# Designing a nanobody against a nucleotidyltransferase domain

The target was a polymerase beta nucleotidyltransferase domain-containing protein from the Microgenomates group, and its sequence may represent just one domain. The binding site paired a helix near the N terminus with a strand near the C terminus, offering both charged and hydrophobic side chains.

Target sequence: MSKYEKRLKQLVEILSEFKPEKIYTYGSWTKGSAKKDSDIDLALVVKTNSDTLELKREIAVKLFDEKYPYDLEPDIRVITKDVFNYRLSKGDPFVSNVAAGRLIYES

Starting nanobody: EVQLVESGGGVVQPGGSLRLSCVASRINVGDEDMAWYRQTPGNQRDWLATILISGLTIYADSVKGRFTVSRDNAKNTVYLQMNSLRPEDTALYYCRDFQDGYWGQGTLVTVSS

Folding the sequences together gives this model.
């Protein structure tokens, strides 16, 4: 199991405890263009009316408490379902790239 | 039409083990991300584990260390090995084809003394 796979597994297992609606991974690792120290890109789609800033803080605390090693940096985005769907309907390049990535968790 | 058929459920004492099977048709389990869920009466299904096409397995905290997902591509089957079973593991267990969203009918696991 590669370092990337070990860290992806750790991150997704931690993030699933927050019960998001979906977790996507995307970016260079999913496209085969990653360098050995490339960030791990993850997006959480959460229920409408979630406080995404508070959730990002809670995630950061949880990663610290779980002693995530940060040898591969996690880039974690938190987006509410309504905002995600709206931006996708407008052809937003970032959300479109996330949706074209890989769905690895759904509640 | 994709069909997923779970089997291997039954009645077991606390601390016991069971292995569930999910046999697929019309898809190759080795080409799909597959997942296991469970459901208790009156509740939504709970995600338990995912096995990715790569073979990477990801677990919910409630089952990590006790449950193991695997697959046998020759038999077109995904397995859930359940060890150290507890009464709270009593549920209807489902497998799911994650890309297309197909569900099986479920297999009942009852853990009681």
């Amino acid at each position: 199991m590669s370092k990337y796979e070990k860290r992806l597994k750790q991150l997704v297992e931690i993030l699933s405890e927050f019960k998001p609606e979906k977790i996507y991974t995307y970016g260079s690792w999913t496209k085969g263009s990653a360098k050995k120290d490339s960030d791990i890109d993850l997006a959480l789609v959460v229920k409408t009316n979630s406080d995404t800033l508070e959730l990002k803080r809670e995630i950061a605390v949880k990663l610290f408490d779980e002693k995530y090693p940060y040898d591969l940096e996690p880039d974690i985005r938190v987006i509410t379902k309504d905002v995600f769907n709206y931006r996708l309907s407008k052809g937003d390049p970032f959300v479109s790239n996330v949706a074209a990535g890989r769905l690895i968790y759904e509640s | 039409e994709v069909q997923l058929v779970e089997s291997g459920g039954g009645v077991v004492q606390p601390g016991g083990s069971l292995r569930l099977s999910c046999v697929a048709s019309r898809i190759n389990v080795g080409d799909e991300d597959m997942a296991w869920y469970r459901q208790t009466p009156g509740n939504q299904r709970d995600w338990l584990a995912t096995i990715l096409i790569s073979g990477l397995t990801i677990y919910a905290d409630s089952v990590k260390g006790r449950f193991t997902v695997s697959r046998d591509n020759a038999k077109n089957t995904v397995y859930l090995q359940m060890n150290s079973l507890r009464p709270e593991d009593t549920a209807l267990y489902y497998c799911r084809d994650f890309q297309d969203g197909y569900w099986g009918q479920g297999t009942l696991v009852t853990v009681s003394s």

All structures and binding effects described here were inferred by computation, not observed in experiments. Numbering runs sequentially along each chain and follows no antibody scheme.

At the start, the binder's CDR2 loop lay along the target helix, from Glu5 to Glu13, while CDR3 met the strand at Ile104 to Glu106. CDR1 reached the target's Arg102, and framework residues touched both helix and strand. Each variant was made from the best design so far, called the parent sequence, and compared with it.

## Isoleucine 53 to glutamate, serine 54 to arginine

These CDR2 residues sat at the interface's edge, Ile53 grazing the target's Arg102 and Ser54 its Glu5. With glutamate and arginine in their places, predicted binding dropped sharply. No reliable pose emerged, so the apparently complementary charges gave no evidence of forming salt bridges. The parent sequence stayed.

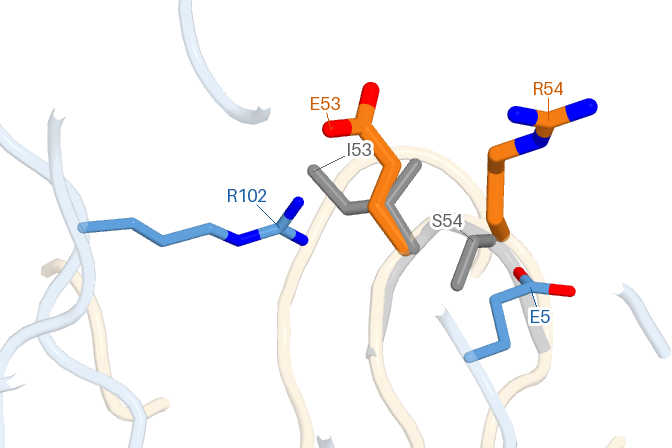
Isoleucine 53 to glutamate and serine 54 to arginine, overlaid on the parent pose near target Glu5 and Arg102, with old side chains gray, new ones orange and target residues blue. The close-ups each come from a single predicted structure, whose polar contacts are dashed; the text follows the consensus of the predictions, so the two can differ.

## Isoleucine 53 to proline, leucine 56 to threonine

Ile53 had little contact, but Leu56, also in CDR2, rested against the target's Met1, Glu5 and Lys9. Proline and threonine here greatly weakened modelled binding and were discarded. The binder could not be placed with confidence. Proline may have strained the loop, or the shorter, polar threonine may have covered the helix poorly.

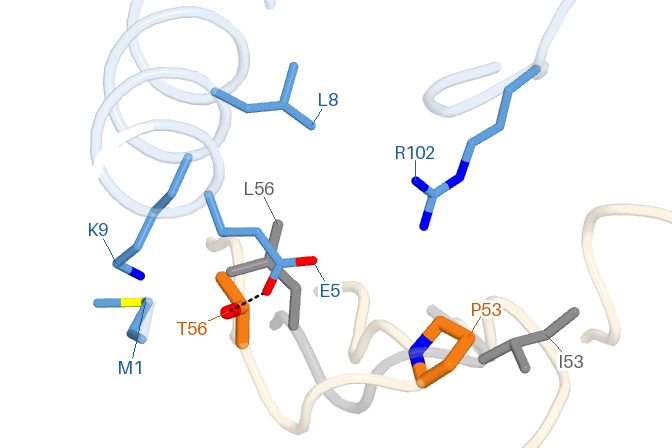
Isoleucine 53 to proline and leucine 56 to threonine, with target Met1, Glu5, Lys9 and Arg102.

## Tyrosine 59 to asparagine, arginine 96 to asparagine

Tyr59 in CDR2 hydrogen-bonded through its backbone to the target's Glu13, and Arg96 in CDR3 formed a salt bridge with its Glu106. Both became asparagine. The predicted grip loosened greatly, leaving no dependable pose, and neither change was kept. Neutral asparagine cannot make a salt bridge, a plausible cost, although losing the tyrosine ring may also have mattered.

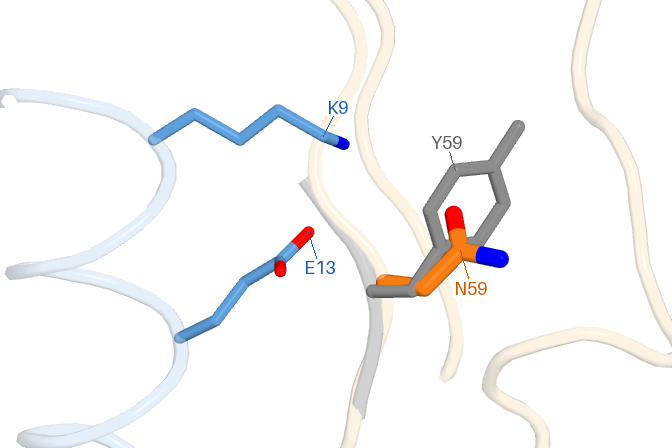
Tyrosine 59 to asparagine, overlaid on the parent pose beside target Lys9 and Glu13.

## Leucine 56 to valine, phenylalanine 98 to tryptophan

Leu56 covered the start of the target helix, while Phe98 in CDR3 lay against the target's Ile104, Tyr105 and Glu106. With valine and tryptophan substituted, computed binding fell steeply, and the parent sequence remained. The pose was uncertain. Both replacements were hydrophobic, so shape was the likelier problem: too little reach at 56, too much bulk at 98, or both.

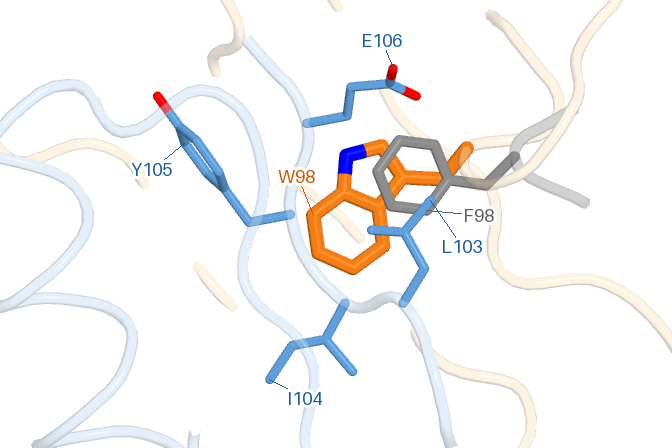
Phenylalanine 98 to tryptophan, overlaid on the parent pose beside target Leu103 to Glu106.

## Isoleucine 58 to asparagine, tyrosine 59 to arginine

In CDR2, Ile58 leaned on the target's Val12 and Glu13, next to the backbone bond from Tyr59. Asparagine and arginine at these positions weakened predicted binding severely and were dropped. No convincing complex formed. A polar amide would be a poor partner for Val12, though the arginine could share the blame.

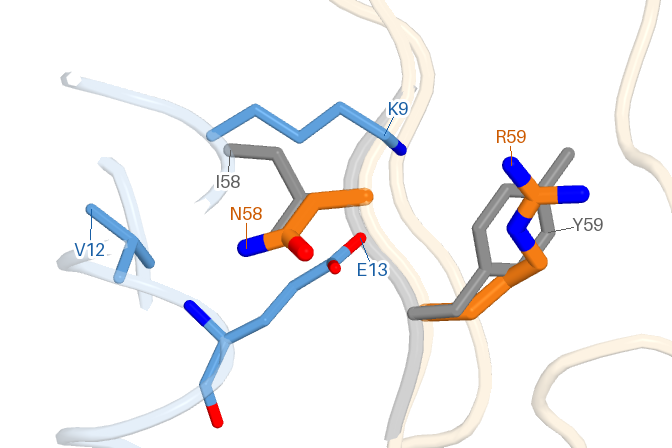
Isoleucine 58 to asparagine and tyrosine 59 to arginine, overlaid on the parent pose near target Lys9, Val12 and Glu13.

## Aspartate 33 to glutamine, leucine 52 to glutamine

Asp33 in CDR1 formed a salt bridge with the target's Arg102, and Leu52 in CDR2 touched its Arg102 and Ile104. Both became glutamine. The modelled hold was much looser, with no trustworthy pose, so the parent sequence stood. Glutamine may have been too polar to cover Ile104 or too long for position 33.

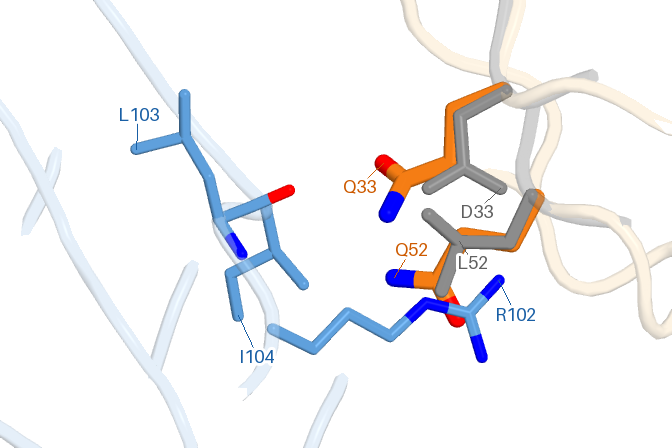
Aspartate 33 to glutamine and leucine 52 to glutamine, overlaid on the parent pose near target Arg102 to Ile104.

## Phenylalanine 98 to glutamate

This single change replaced the ring lying on the target's Ile104, Tyr105 and Glu106. Binding dropped heavily in the model, and the variant was set aside. Its pose was unresolved, but a carboxylate would plausibly be unwelcome against a hydrophobic patch and beside the negative Glu106.

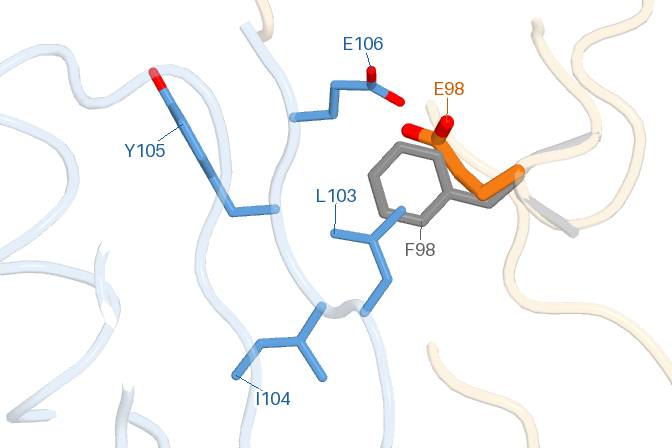
Phenylalanine 98 to glutamate, overlaid on the parent pose beside target Leu103 to Glu106.

## Isoleucine 53 to valine, glycine 55 to aspartate

In CDR2, Ile53 only brushed the target's Arg102, and Gly55 had no lasting contact. Valine and aspartate here strengthened predicted binding, and this variant became the parent sequence. Val53 still brushed Arg102 and Asp55 made no steady contact, but the binder's Ile58 now reached the target's Ile104. The loop may have settled differently, though neither change could be credited separately.

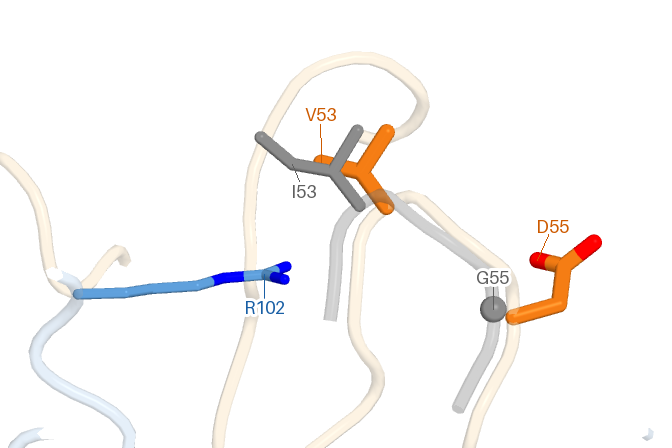
Isoleucine 53 to valine and glycine 55 to aspartate, with target Arg102.

## Glutamate 32 to lysine, phenylalanine 98 to leucine

Glu32 in CDR1 had no steady partner, while Phe98 at this stage touched the target's Ile104 and Tyr105. They became lysine and leucine. The computed grip tightened, and both changes were carried forward.

Lys32 also lacked a partner, but Leu98 lay against the target's Leu103 and Ile104. The binder's Thr50 gained a hydrogen bond to the backbone of Ile104, while its Ile58 lost contact with that residue. A smaller hydrophobic side chain may have let the strand sit more snugly, although this pair did not isolate the leucine.

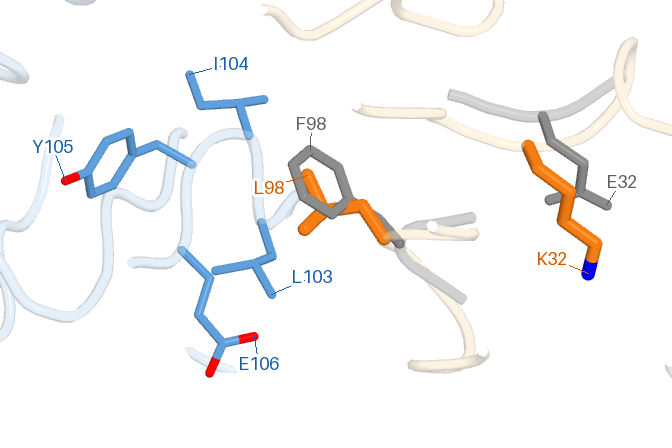
Glutamate 32 to lysine and phenylalanine 98 to leucine, with target Leu103 to Glu106.

## Leucine 98 to proline

Leu98 spanned the target's Leu103 and Ile104. With proline there, predicted binding fell markedly, so leucine stayed. Pro98 touched only Leu103. Along the helix, the binder's Ile58 picked up the target's Lys9, and its Asp61 stopped resting on Glu17. Proline's short ring and restricted backbone probably left Ile104 less well covered and shifted the fit.

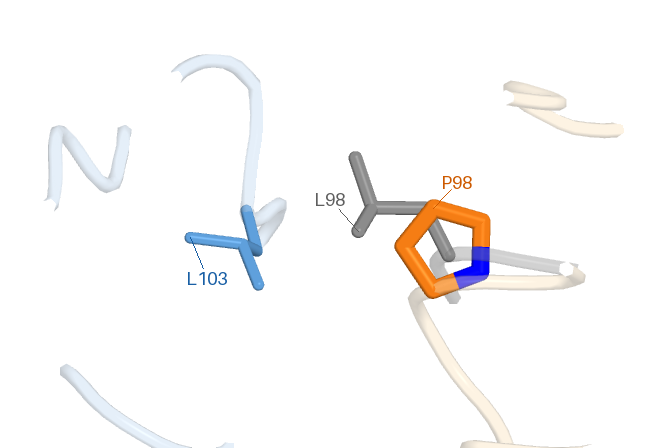
Leucine 98 to proline beside target Leu103, with the earlier binder overlaid on the new pose.

## Aspartate 33 to asparagine, leucine 98 to phenylalanine

Asp33 paired with the target's Arg102, and Leu98 covered its Leu103 and Ile104. Asparagine and phenylalanine greatly weakened modelled binding and were not retained. Asn33 traded the salt bridge for a hydrogen bond to the target's Leu103 backbone, while Phe98 added Tyr105 to its contacts. Restoring the ring may have undone a better fit, but asparagine's share was unknown.

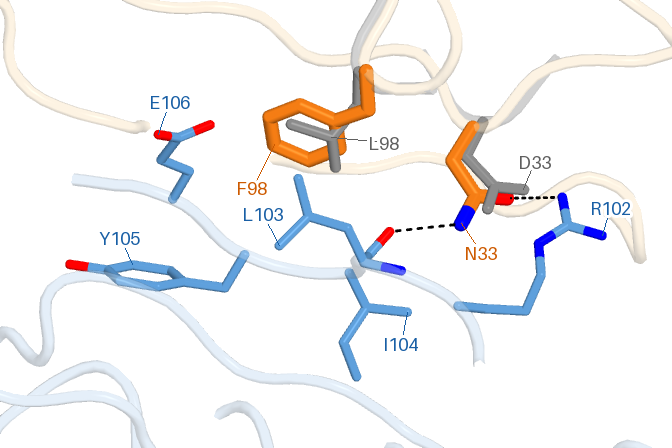
Aspartate 33 to asparagine and leucine 98 to phenylalanine, with target Arg102 to Glu106.

## Leucine 98 to tyrosine

The leucine on the target's Leu103 and Ile104 was exchanged for tyrosine alone. The predicted hold loosened greatly, and the parent sequence was kept. Yet Tyr98 preserved both contacts, reached the target's Tyr105 and hydrogen-bonded to its Glu106 backbone. The contacts did not explain the loss, though an aromatic ring may have fitted less comfortably than leucine.

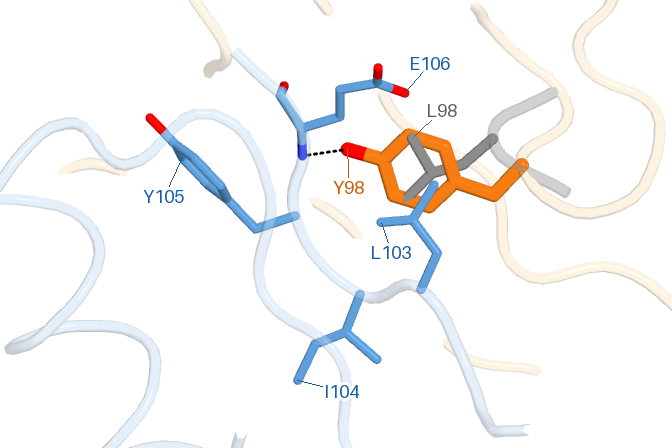
Leucine 98 to tyrosine, with target Leu103 to Glu106.

## Threonine 50 to histidine

Thr50 in CDR2 hydrogen-bonded to the backbone of the target's Ile104. With histidine, computed binding declined steeply and no credible pose remained, so threonine stayed. The larger ring probably could not reproduce the small hydroxyl's bond without crowding the strand.

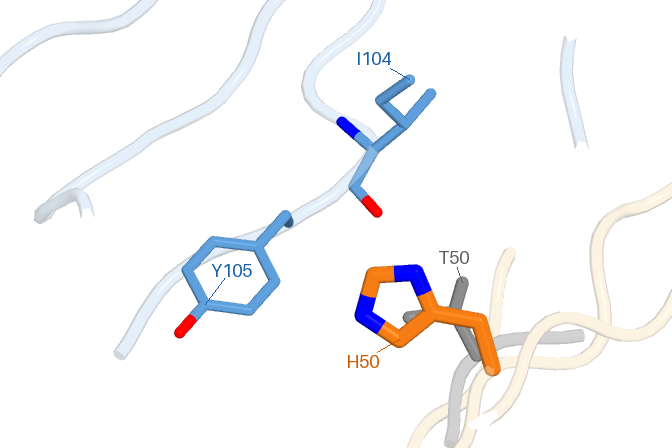
Threonine 50 to histidine, with target Ile104 and Tyr105.

## Aspartate 33 to tyrosine, isoleucine 58 to alanine

Asp33 held its salt bridge to the target's Arg102, and Ile58 covered its Val12 and Glu13. Tyrosine and alanine here sharply weakened predicted binding and were discarded. Tyr33 lay against the target's Arg102 and Leu103, while Ala58 kept only Val12. Thinner packing on the helix or extra bulk near the strand could each have contributed.

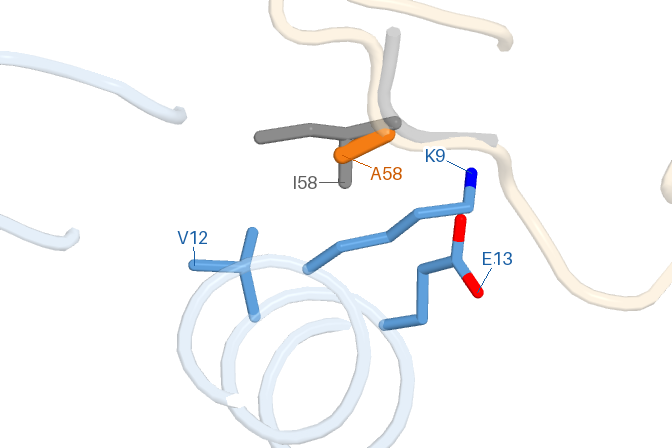
Isoleucine 58 to alanine, with target Lys9, Val12 and Glu13.

## Aspartate 33 to threonine

This time the partner of the target's Arg102 was changed alone, to threonine. The modelled grip tightened, and the variant became the parent sequence. Thr33 gave up the salt bridge and merely grazed the target's Leu103, while the binder's Leu98 gained contact with Tyr105.

The bridge was therefore dispensable in this background. A small neutral residue may have been cheaper to shield from water, letting Leu98 settle closer. The earlier replacements at 33 all had companion changes, so their losses could not be assigned to the missing charge.

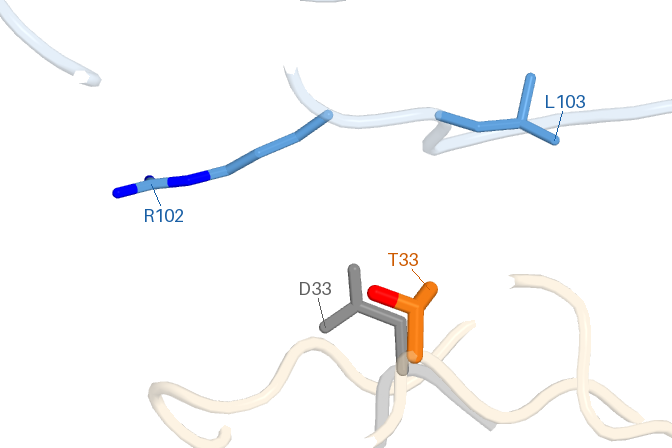
Aspartate 33 to threonine, with target Arg102 and Leu103.

## Leucine 56 to tryptophan, threonine 57 to tyrosine

Leu56 now touched the target's Met1, Glu5, Leu8 and Lys9, and its CDR2 neighbor Thr57 made a backbone hydrogen bond to Lys9. With tryptophan and tyrosine, predicted binding dropped a long way, and the parent sequence stood.

Trp56 gained a hydrogen bond to the target's Glu5 but lost Met1, while Tyr57 preserved the backbone bond. The binder's Asp61 also lost a backbone hydrogen bond to the target's Glu17, suggesting that the added bulk disturbed the seating along the helix.

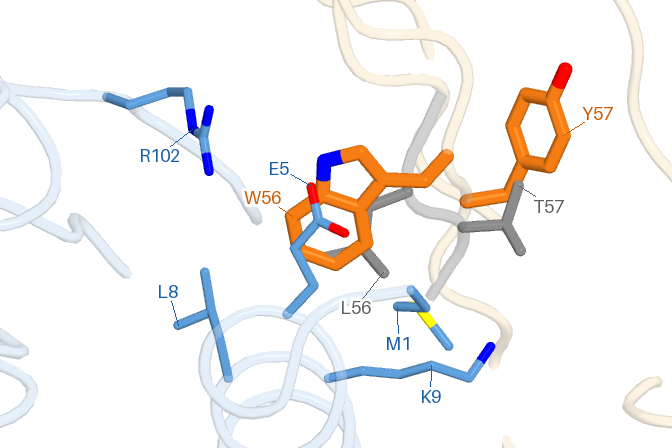
Leucine 56 to tryptophan and threonine 57 to tyrosine, with target Met1, Glu5, Leu8 and Lys9.

## Lysine 32 to valine

Lys32 had no steady contact with the target. Valine left computed binding essentially unchanged, and lysine was retained. Val32 made no steady contact either. The positive charge seemed unimportant, which pointed toward Leu98 as the source of the earlier paired gain, although removing Glu32 could also have helped.

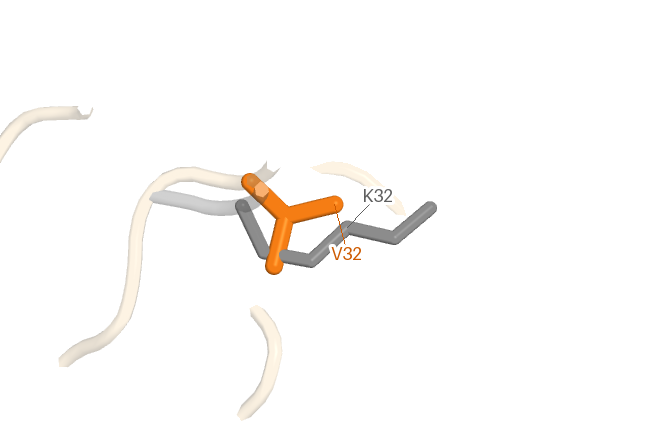
Lysine 32 to valine, with no target residue near enough to be drawn.

## Serine 54 to glycine, leucine 98 to phenylalanine

Ser54 skimmed the target's Glu5, and Leu98 covered its Leu103, Ile104 and Tyr105. They became glycine and phenylalanine. The predicted grip loosened greatly, and neither was kept. Gly54 lost contact, Phe98 additionally reached the target's Glu106, and the binder's Val53 gained a backbone hydrogen bond to Arg102. Once again, a ring at 98 accompanied broader contact but a poorer prediction, though glycine's flexibility may also have been costly.

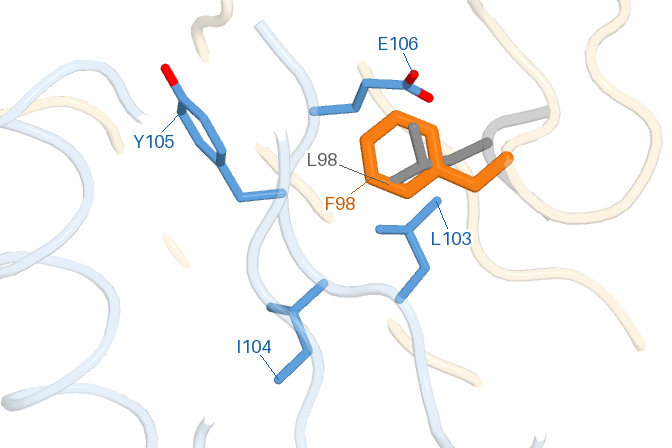
Leucine 98 to phenylalanine, with target Leu103 to Glu106.

## What this target wants from a binder

The best design carried glutamate 32 to lysine, aspartate 33 to threonine, isoleucine 53 to valine, glycine 55 to aspartate and phenylalanine 98 to leucine. It was predicted to bind far better than the starting nanobody, with a confidently modelled interface.

Final sequence: EVQLVESGGGVVQPGGSLRLSCVASRINVGDKTMAWYRQTPGNQRDWLATILVSDLTIYADSVKGRFTVSRDNAKNTVYLQMNSLRPEDTALYYCRDLQDGYWGQGTLVTVSS

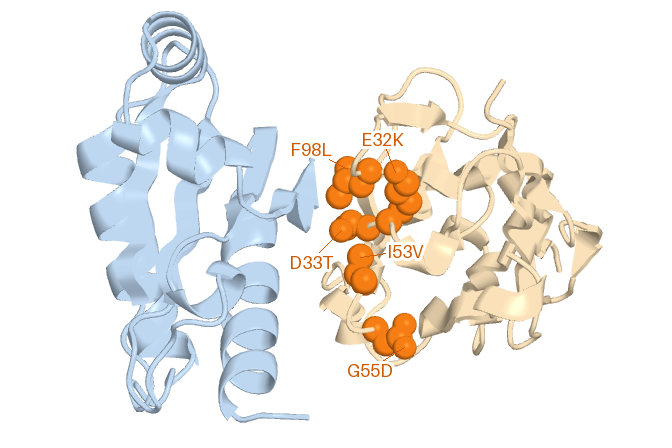
The final complex, with the target pale blue, the binder pale orange and side chains that differ from the start shown as orange spheres.

Along the target strand, the predictions favored compact side chains: leucine at binder position 98 over Leu103 to Tyr105, threonine at 50 bonding to the Ile104 backbone, and small, neutral threonine at 33. The binder's Leu52 also covered Ile104, while its Arg96 and Tyr37 held Glu106 by a salt bridge and a hydrogen bond to the backbone.

Along the helix, the predictions favored keeping the binder's medium-sized hydrophobic Leu56 and Ile58, although these were only changed in pairs. Backbone bonds from binder positions 57, 59 and 61 completed that side, together with Lys64 paired to the target's Glu13 and Trp47 against its Ser16 and Tyr105.

The predictions argued against proline, glutamate or aromatic rings at 98 and histidine at 50, and less directly against polar or much resized residues at 56 and 58. Overall, they favored a close fit of modest side chains over extra bulk or additional contacts.